Side-chain swaps in a minibinder against a HIT hydrolase-like protein

A phenylalanine sits in a loop of the target, where side chains from both helices of the starting binder gather around it. The target is a histidine triad (HIT) hydrolase-like protein from Mycoplasmatota, possibly a single domain of it, and the binder is a 71-residue minibinder. All structures and binding outcomes here are computational estimates, and none has been measured.

Target sequence: MFTNSLEKINMTTTNCVFCKIINNEIQAHVVAQNDLAIAFLDAFPVSNGHTLVIPKKHHQDFSRTPKEEMHAVTDLAQEVVKLLDRSDLNVHGYNYLSNQASIAGQEVFHFHLHIIPKYATKEGFGFKTNKVNILDLKEVMKLIKP

Starting binder sequence: GSDSLGDRQARLVPVYREGLQQQEDFQDRADELRRQNGNNAATRAEIRRLRRQLQREQAALLRENGFGLIQ

Co-folded model of the target and the binder:
């Protein structure tokens, strides 16, 4: 039986804004790149220096990105952080995140790692949590590794 | 319903183009202000005001198209 994942797989390079940036159909502010990854400023930054690091090939999310490309993304992310650390932005910290699936807030279905500079506790990225039905750790481990 | 994941992905393209254009327009205005008036305290204050306006415009652009602040 076909799975419902066909809808997400049909997110081709033609409909992907990040693929269009990679192909120079949309101009972005490129911070750095390596063989398999590119880093550019977020078009809608939540803090100064908010940067996206993405594989040059289209992969839907974190769990679908091949190992070699994931390594390239993380290597490039460290290079970007070094550039930001040396800059006149005077960054005080960083949040790193990637959303997987719409329920977690993913809007662009091309894997991307956010580097979000932090300048003060109440600036930039913030967290809210809501604990619901938290199981004990042994019960969770049994569900993960029965 | 009426807004499939494919339709949402396609809508992000013009939203990103407009968002990037808003940033370029702001930068052009900031550069013009510096050229006309110099980089003094009054010019820096006006540029900060325009930057806050850009932030409001970009938040509105995302909201009006049904997108969150982190994509």
């Amino acid at each position: 039986m076909f799975t419902n994942s066909l809808e997400k797989i049909n997110m081709t390079t033609t409909n992907c804004v990040f693929c269009k940036i990679i192909n120079n159909e949309i101009q972005a502010h490129v911070v750095a790149q390596n063989d398999l990854a590119i880093a550019f400023l977020d078009a809608f930054p939540v803090s100064n220096g908010h940067t996206l690091v993405i594989p040059k090939k289209h992969h839907q999310d974190f769990s679908r990105t091949p190992k070699e490309e994931m390594h390239a993304v993380t290597d490039l992310a460290q290079e970007v952080v070094k550039l930001l650390d040396r800059s006149d932005l005077n960054v005080h910290g960083y949040n790193y995140l990637s959303n997987q699936a719409s329920i977690a807030g993913q809007e662009v279905f091309h894997f991307h790692l956010h580097i979000i500079p932090k300048y003060a506790t109440k600036e930039g990225f913030g967290f809210k949590t809501n604990k619901v039905n938290i199981l004990d750790l042994k019960e969770v481990m049994k569900l993960i590794k029965p | 319903g009426s807004d499939s994941l494919g339709d949402r992905q396609a809508r992000l393209v013009p939203v990103y183009r407009e968002g990037l254009q808003q940033q370029e327009d702001f930068q052009d205005r900031a550069d013009e202000l510096r050229r006309q008036n110099g980089n003094n305290a009054a010019t820096r204050a006006e540029i900060r005001r325009l930057r806050r306006q850009l932030q409001r415009e970009q938040a509105a652009l995302l909201r009006e198209n049904g997108f969150g602040l982190i994509q």

That phenylalanine is target F44, met by binder V15 and Y16 from helix 1 and Q58, L61 and L62 from helix 2. Helix 1 also lies against a target helix carrying V17, F18 and K20, and against a target loop carrying E107, V108 and F109. The binder's C-terminal tail reaches the same loop. Each variant is made from the parent sequence, meaning the best design at that point.

1. Variant L5Y is predicted to behave as a binder equivalent to the parent sequence. Binder L5, near the start of helix 1, rests against target F109. Tyrosine keeps that contact and also reaches target T12. Elsewhere, the backbone of binder G6 gains a hydrogen bond to target N15, while binder L12 leaves target E107. The added reach brings no net advantage, and leucine stays.

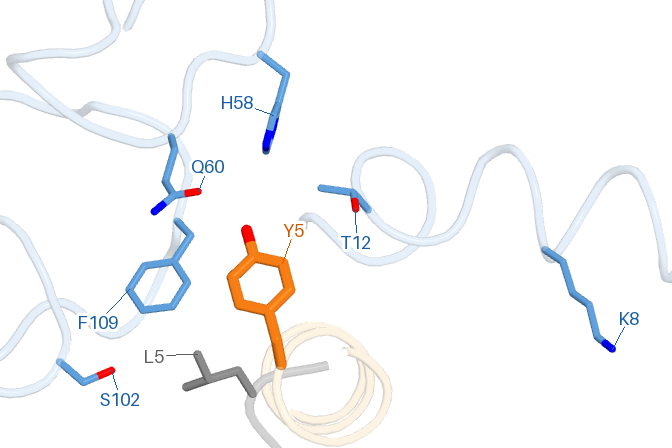
Binder swap L5Y, with the old side chain in gray, the new one in orange and target residues, including T12, Q60 and F109, in blue. Each close-up shows one of several predicted models, with close polar atoms joined by dashes; only those that persist from model to model count as bonds in the text.

2. The N37F variant shows essentially unchanged predicted binding to the target. Binder position 37 lies in helix 1 and makes no lasting contact with the target as either asparagine or phenylalanine. An aromatic ring presumably adds little where it has no target surface to cover. The swap is not kept.

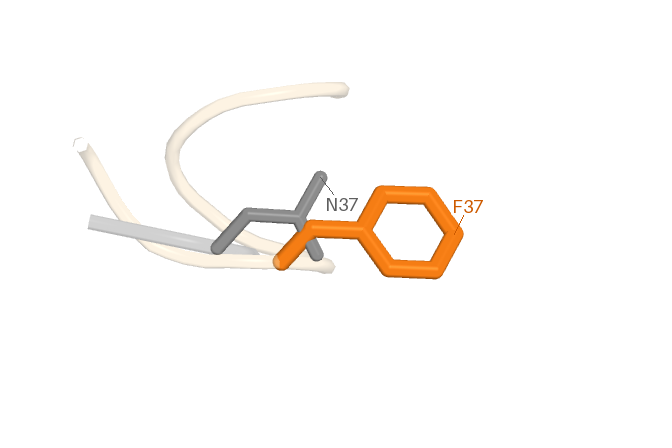
Binder swap N37F, with no target residue near enough to be drawn.

3. Variant I70Q is predicted to be affinity-preserving. In the binder's tail, I70 lies against target V46 and H114, whereas glutamine only grazes target N99 and G105. Neighbouring binder Q71 loses its packing and backbone hydrogen bond with target E107, and binder L12 also leaves E107, while binder Y16 picks up target V108. The contacts do not explain why these losses cost so little. The parent sequence keeps I70.

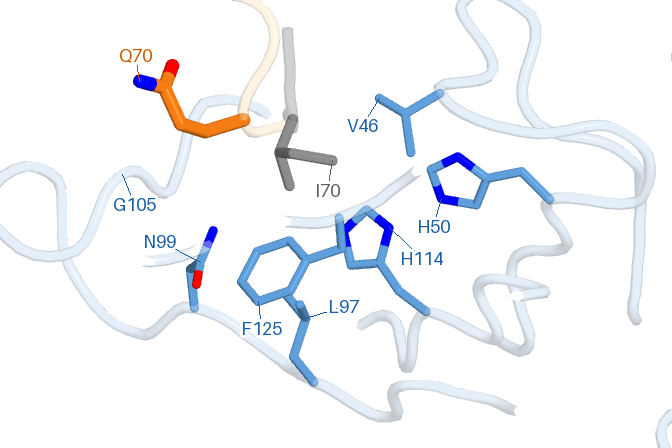
Binder swap I70Q, shown with target residues including V46, N99, G105 and H114.

4. Introduced into the parent sequence, Y16Q produces a large loss in predicted binding. From helix 1, the binder's tyrosine spans target V17, F18, A43 and F44, linking the target helix to the F44 loop. Glutamine retains only V17. Binder Q9 also loses its hydrogen bond to the backbone of target F109, and new contacts from binder L12, V13 and I70 do not make up the difference. The likely reason is that a flexible polar side chain cannot cover this nonpolar patch as a broad ring does. The swap is dropped.

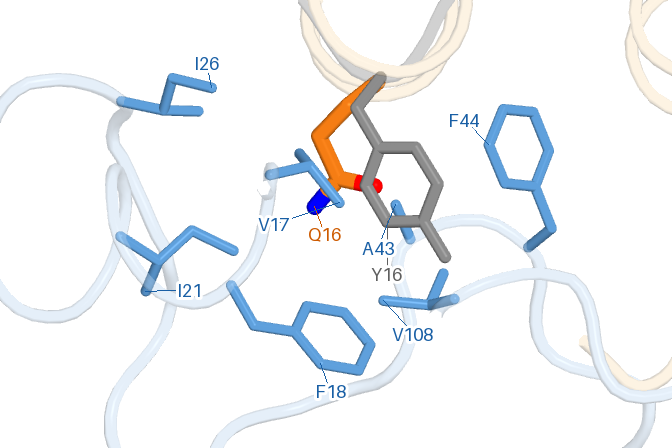
Binder swap Y16Q among target residues including V17, F18, A43 and F44.

5. Variant R8V behaves as a compromised binder in the prediction. Binder R8, in helix 1, forms a salt bridge with target E107. Valine is short and uncharged, and it only brushes target E107 and F109. Binder V15 also slips off target F44, although the backbone of binder I70 gains a hydrogen bond to target N99. Loss of the charge pair is the simplest explanation, and R8 stays.

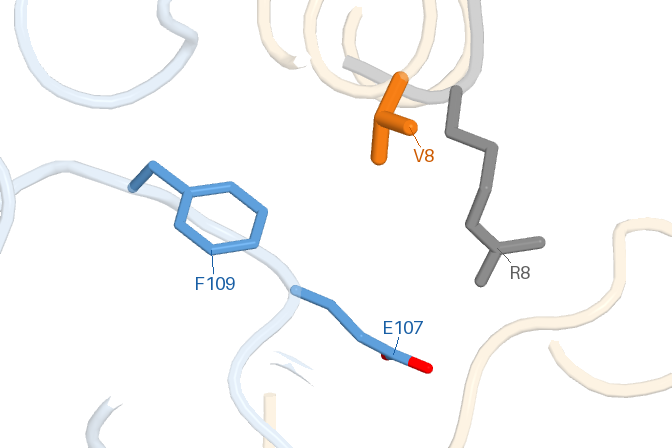
Binder swap R8V beside target E107 and F109.

6. The V13K variant shows greatly reduced predicted binding to the target. Binder V13, in helix 1, sits against V17 and K20 of the target helix. With lysine there, the binder cannot be placed reliably on the target, so there are no new contacts to read. Plausibly the longer side chain crowds a close helix contact and brings a positive charge too near target K20. The parent sequence retains valine.

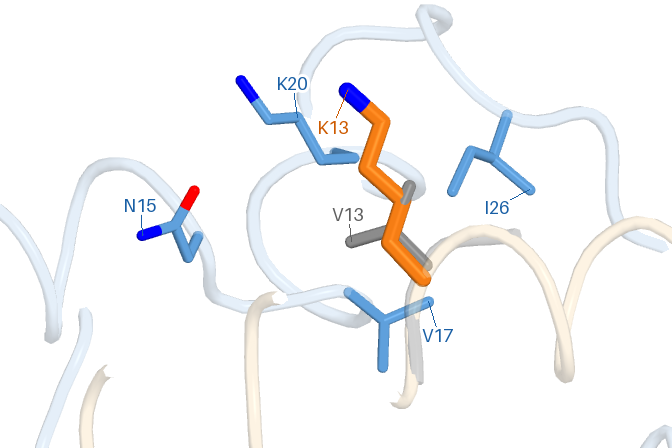
Binder swap V13K, shown with target N15, V17, K20 and I26.

7. Variant F26V is computed to be affinity-enhancing. Neither phenylalanine nor valine at this helix 1 position holds a steady contact with the target. Farther away, the backbone of binder Q71 gains a hydrogen bond to target H112, while binder L12 leaves target E107 and binder V15 leaves target F44. The smaller side chain may alter how the binder settles as a whole, but the contacts offer no clear explanation. This variant becomes the parent sequence.

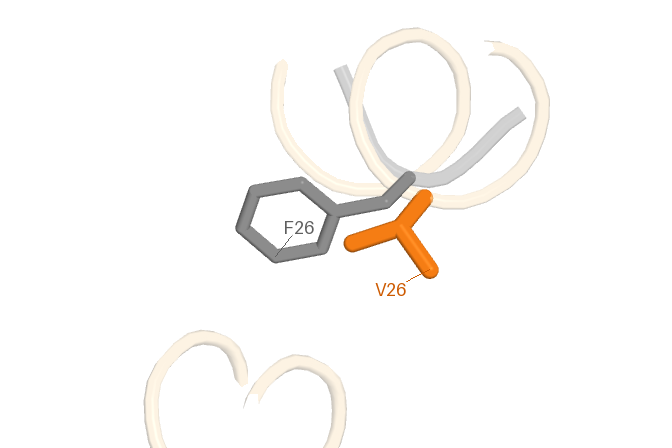
Binder swap F26V, with no target residue close enough to appear.

8. Introduced into the new parent sequence, L62A produces a large loss in modelled binding. Binder L62 presses on target F44 from helix 2, and alanine no longer reaches the target. Binder Y16 loses F44 as well, and binder Q71 loses its backbone hydrogen bond with target V108. Binder F67 moves onto F44 and binder Q23 bonds to the backbone of target A43, without rescuing the variant. Leucine appears to help hold together the nonpolar cluster around F44, and it stays.

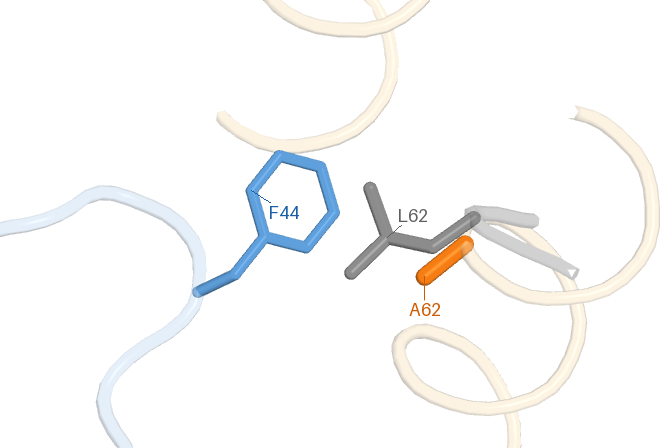
Binder swap L62A next to target F44.

9. Variant F67N is predicted to behave as a severely compromised binder. Binder F67, in the tail, lies against target E107. Asparagine still touches E107 and adds a hydrogen bond to it through the binder backbone. However, the salt bridge from binder R8 to E107 disappears, along with the packing of binder Q71 on E107 and a hydrogen bond from binder Q58 to the backbone of target A43. The ring may brace the tail in a shape that supports these other contacts, which a new local hydrogen bond would not replace. The swap is discarded.

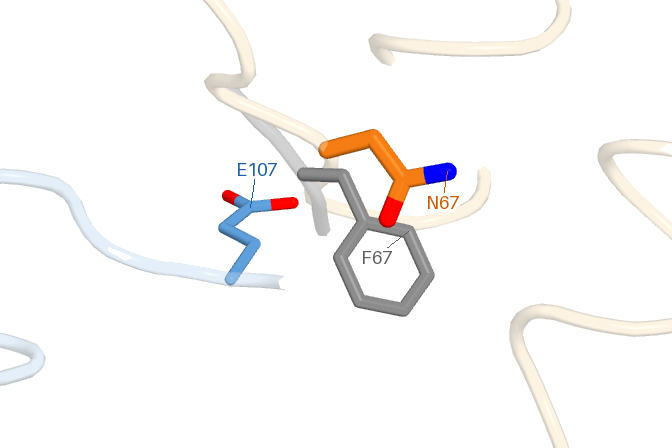
Binder swap F67N next to target E107.

10. The L5T variant shows about the same predicted binding as the parent sequence. Threonine meets target F109 as the binder's leucine does, and binder L12 regains its contact with target E107. Since both a large ring and a small polar side chain are tolerated, this end of helix 1 seems to place few demands on shape. The parent sequence is unchanged.

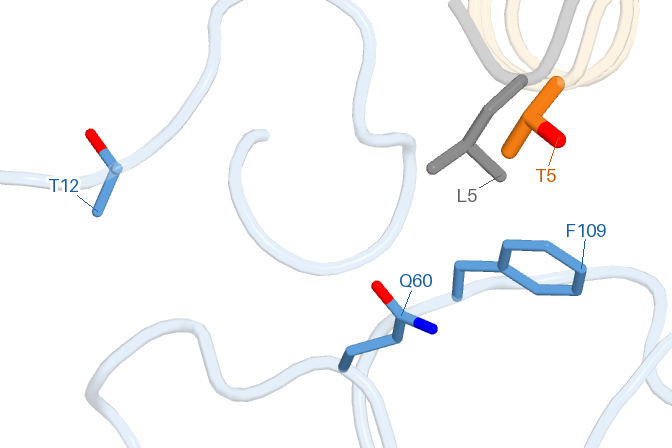
Binder swap L5T, shown with target T12, Q60 and F109.

11. Variant Q23S comes out of the calculation as affinity-preserving. In the current parent sequence, binder Q23 of helix 1 only skims target A43 and P45, and the shorter serine has no lasting contact. The hydrogen bond from binder Q58 to the backbone of target A43 also goes. Neither interaction appears essential in this setting, and the swap is not carried forward.

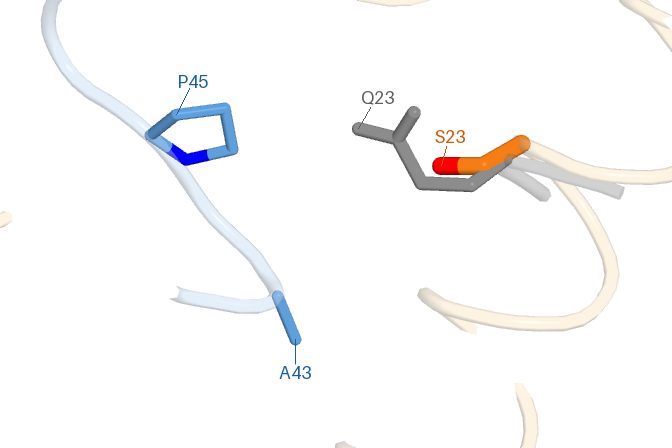
Binder swap Q23S near target A43 and P45.

12. Introduced together into the parent sequence, G6L, D7E and L62G produce a large loss in predicted binding. In helix 1, binder G6 and D7 have no steady target contact; the new leucine just grazes target N10 and N15, and the glutamate stays clear. In helix 2, glycine gives up the contact of binder L62 with target F44. Binder F67 shifts from target E107 onto F44, and both the salt bridge from binder R8 and the backbone bond between binder Q71 and target V108 are lost. The swaps are not separated here, but the resemblance to L62A makes L62G the leading suspect, especially as glycine also tends to destabilize helices. None is kept.

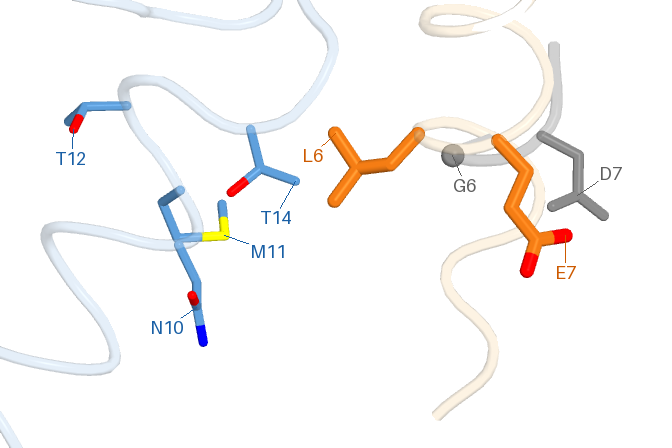
Binder swaps G6L and D7E, shown with target N10, M11, T12 and T14.

13. Variant L5M is modelled as a binder on a par with the parent sequence. Methionine preserves the contact of binder L5 with target F109 and extends to target Q60. As with tyrosine, touching an additional target residue from this position brings no evident benefit. The parent sequence stays as it is.

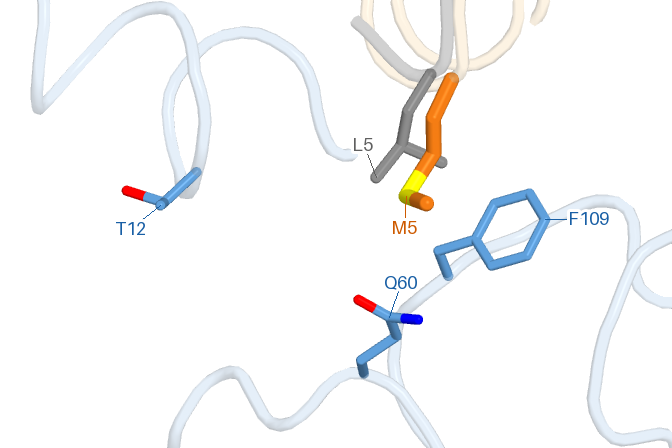
Binder swap L5M beside target T12, Q60 and F109.

14. The Q71L variant shows improved predicted binding to the target. Q71, the binder's last residue, lies against target E107 and uses its backbone to hydrogen-bond with target H112 and the backbones of E107 and V108. Leucine gives up the hydrogen bond with E107, keeps the rest and adds packing against target F44. A nonpolar side chain probably suits this spot because it joins the cluster around F44 while the backbone continues to anchor the tail. Q71L joins F26V in the parent sequence.

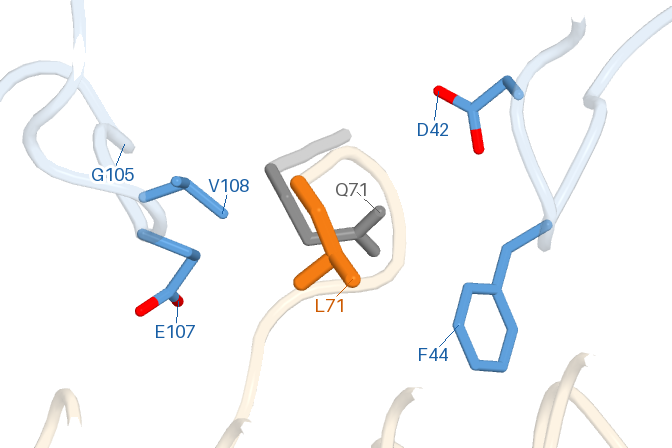
Binder swap Q71L among target residues including F44, E107 and V108.

15. The variant combining D3E, L5V and Y16W is predicted to be affinity-enhancing. Binder position 3, in the N-terminal loop, has no steady target contact before or after, and valine at position 5 meets target F109 as leucine does. Tryptophan at position 16 keeps the tyrosine's contacts in this parent, with target V17, F18, I21, A43 and F44, and adds target F40 and D42. Fuller coverage of this mostly nonpolar patch is a plausible source of the gain, although no variant tests Y16W alone. All three swaps enter the parent sequence.

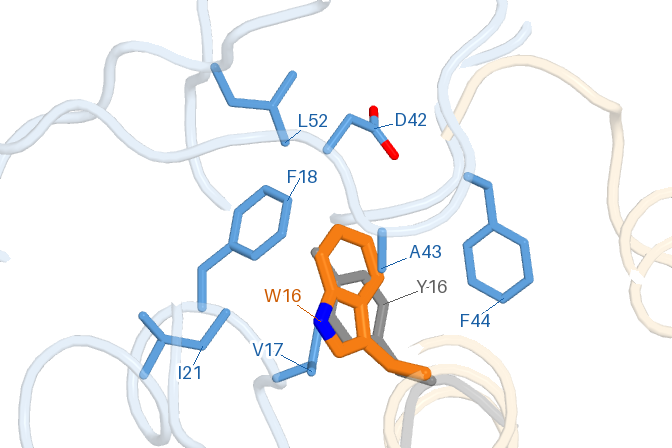
Binder swap Y16W among target residues including V17, F18, I21, D42, A43 and F44.

16. Introduced together into the parent sequence, Q9N, R17Y and L71W produce a large loss in computed binding. In helix 1, the shorter binder N9 keeps its hold on target F109 but lacks the glutamine's hydrogen bond to the backbone of target E107. Binder Y17 still rests on target I26 but lacks the arginine's bond to the backbone of target E25. In the tail, binder W71 keeps target F44 and E107, hydrogen-bonds to D42 and spreads over V108, H112 and H114. Its backbone now bonds with target E107 in place of V108 and H112. Meanwhile, binder W16 loses target I21 and F40. The tryptophans may compete for room, or the lost hydrogen bonds may matter more, and this variant cannot tell the two apart. None of the swaps is kept.

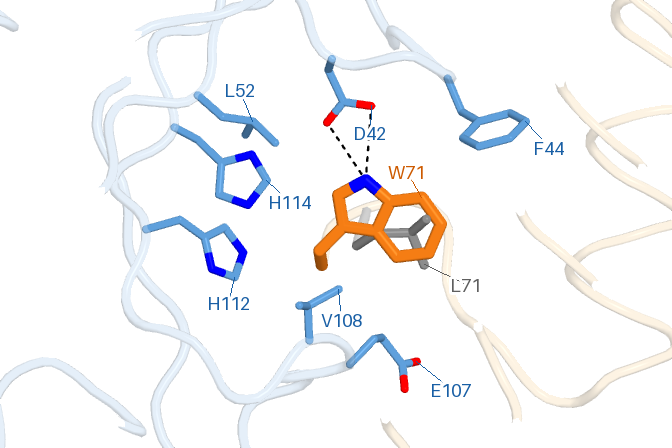
Binder swap L71W among target residues including D42, F44, E107, V108, H112 and H114.

The best design overall is variant 15, which carries D3E, L5V, Y16W, F26V and Q71L. It is predicted to bind far better than the starting design, and its interface is modelled with confidence.

Final binder sequence: GSESVGDRQARLVPVWREGLQQQEDVQDRADELRRQNGNNAATRAEIRRLRRQLQREQAALLRENGFGLIL

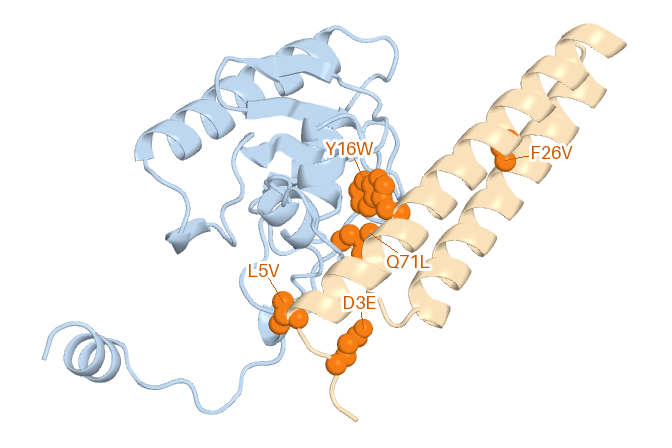
The whole final complex, with the target in pale blue, the binder in pale orange and the side chains that differ from the start as orange spheres.

The predictions favor a binder that surrounds target F44 with nonpolar side chains and covers the neighbouring patch of V17, F18, I21, F40 and A43. That means a large aromatic at binder position 16, tryptophan in the best design, and leucines at 62 and 71. At the target's E107 to F109 loop, they favor arginine at binder position 8 for the salt bridge and phenylalanine at 67, with the tail's backbone supplying hydrogen bonds. Against the target helix, compact valine is preferred to lysine at binder position 13. The best design also keeps binder Q9 and R17 bonded to the target backbone, though neither is tested alone. Binder positions 5, 23, 37 and 70 tolerate the swaps tried, and valine at 26 helps without a steady target contact. The changes to avoid, according to the predictions, are shrinking binder L62, replacing the rings at 16 or 67 with polar amides, trading R8 for a short uncharged residue, placing lysine at 13, and combining Q9N, R17Y and L71W.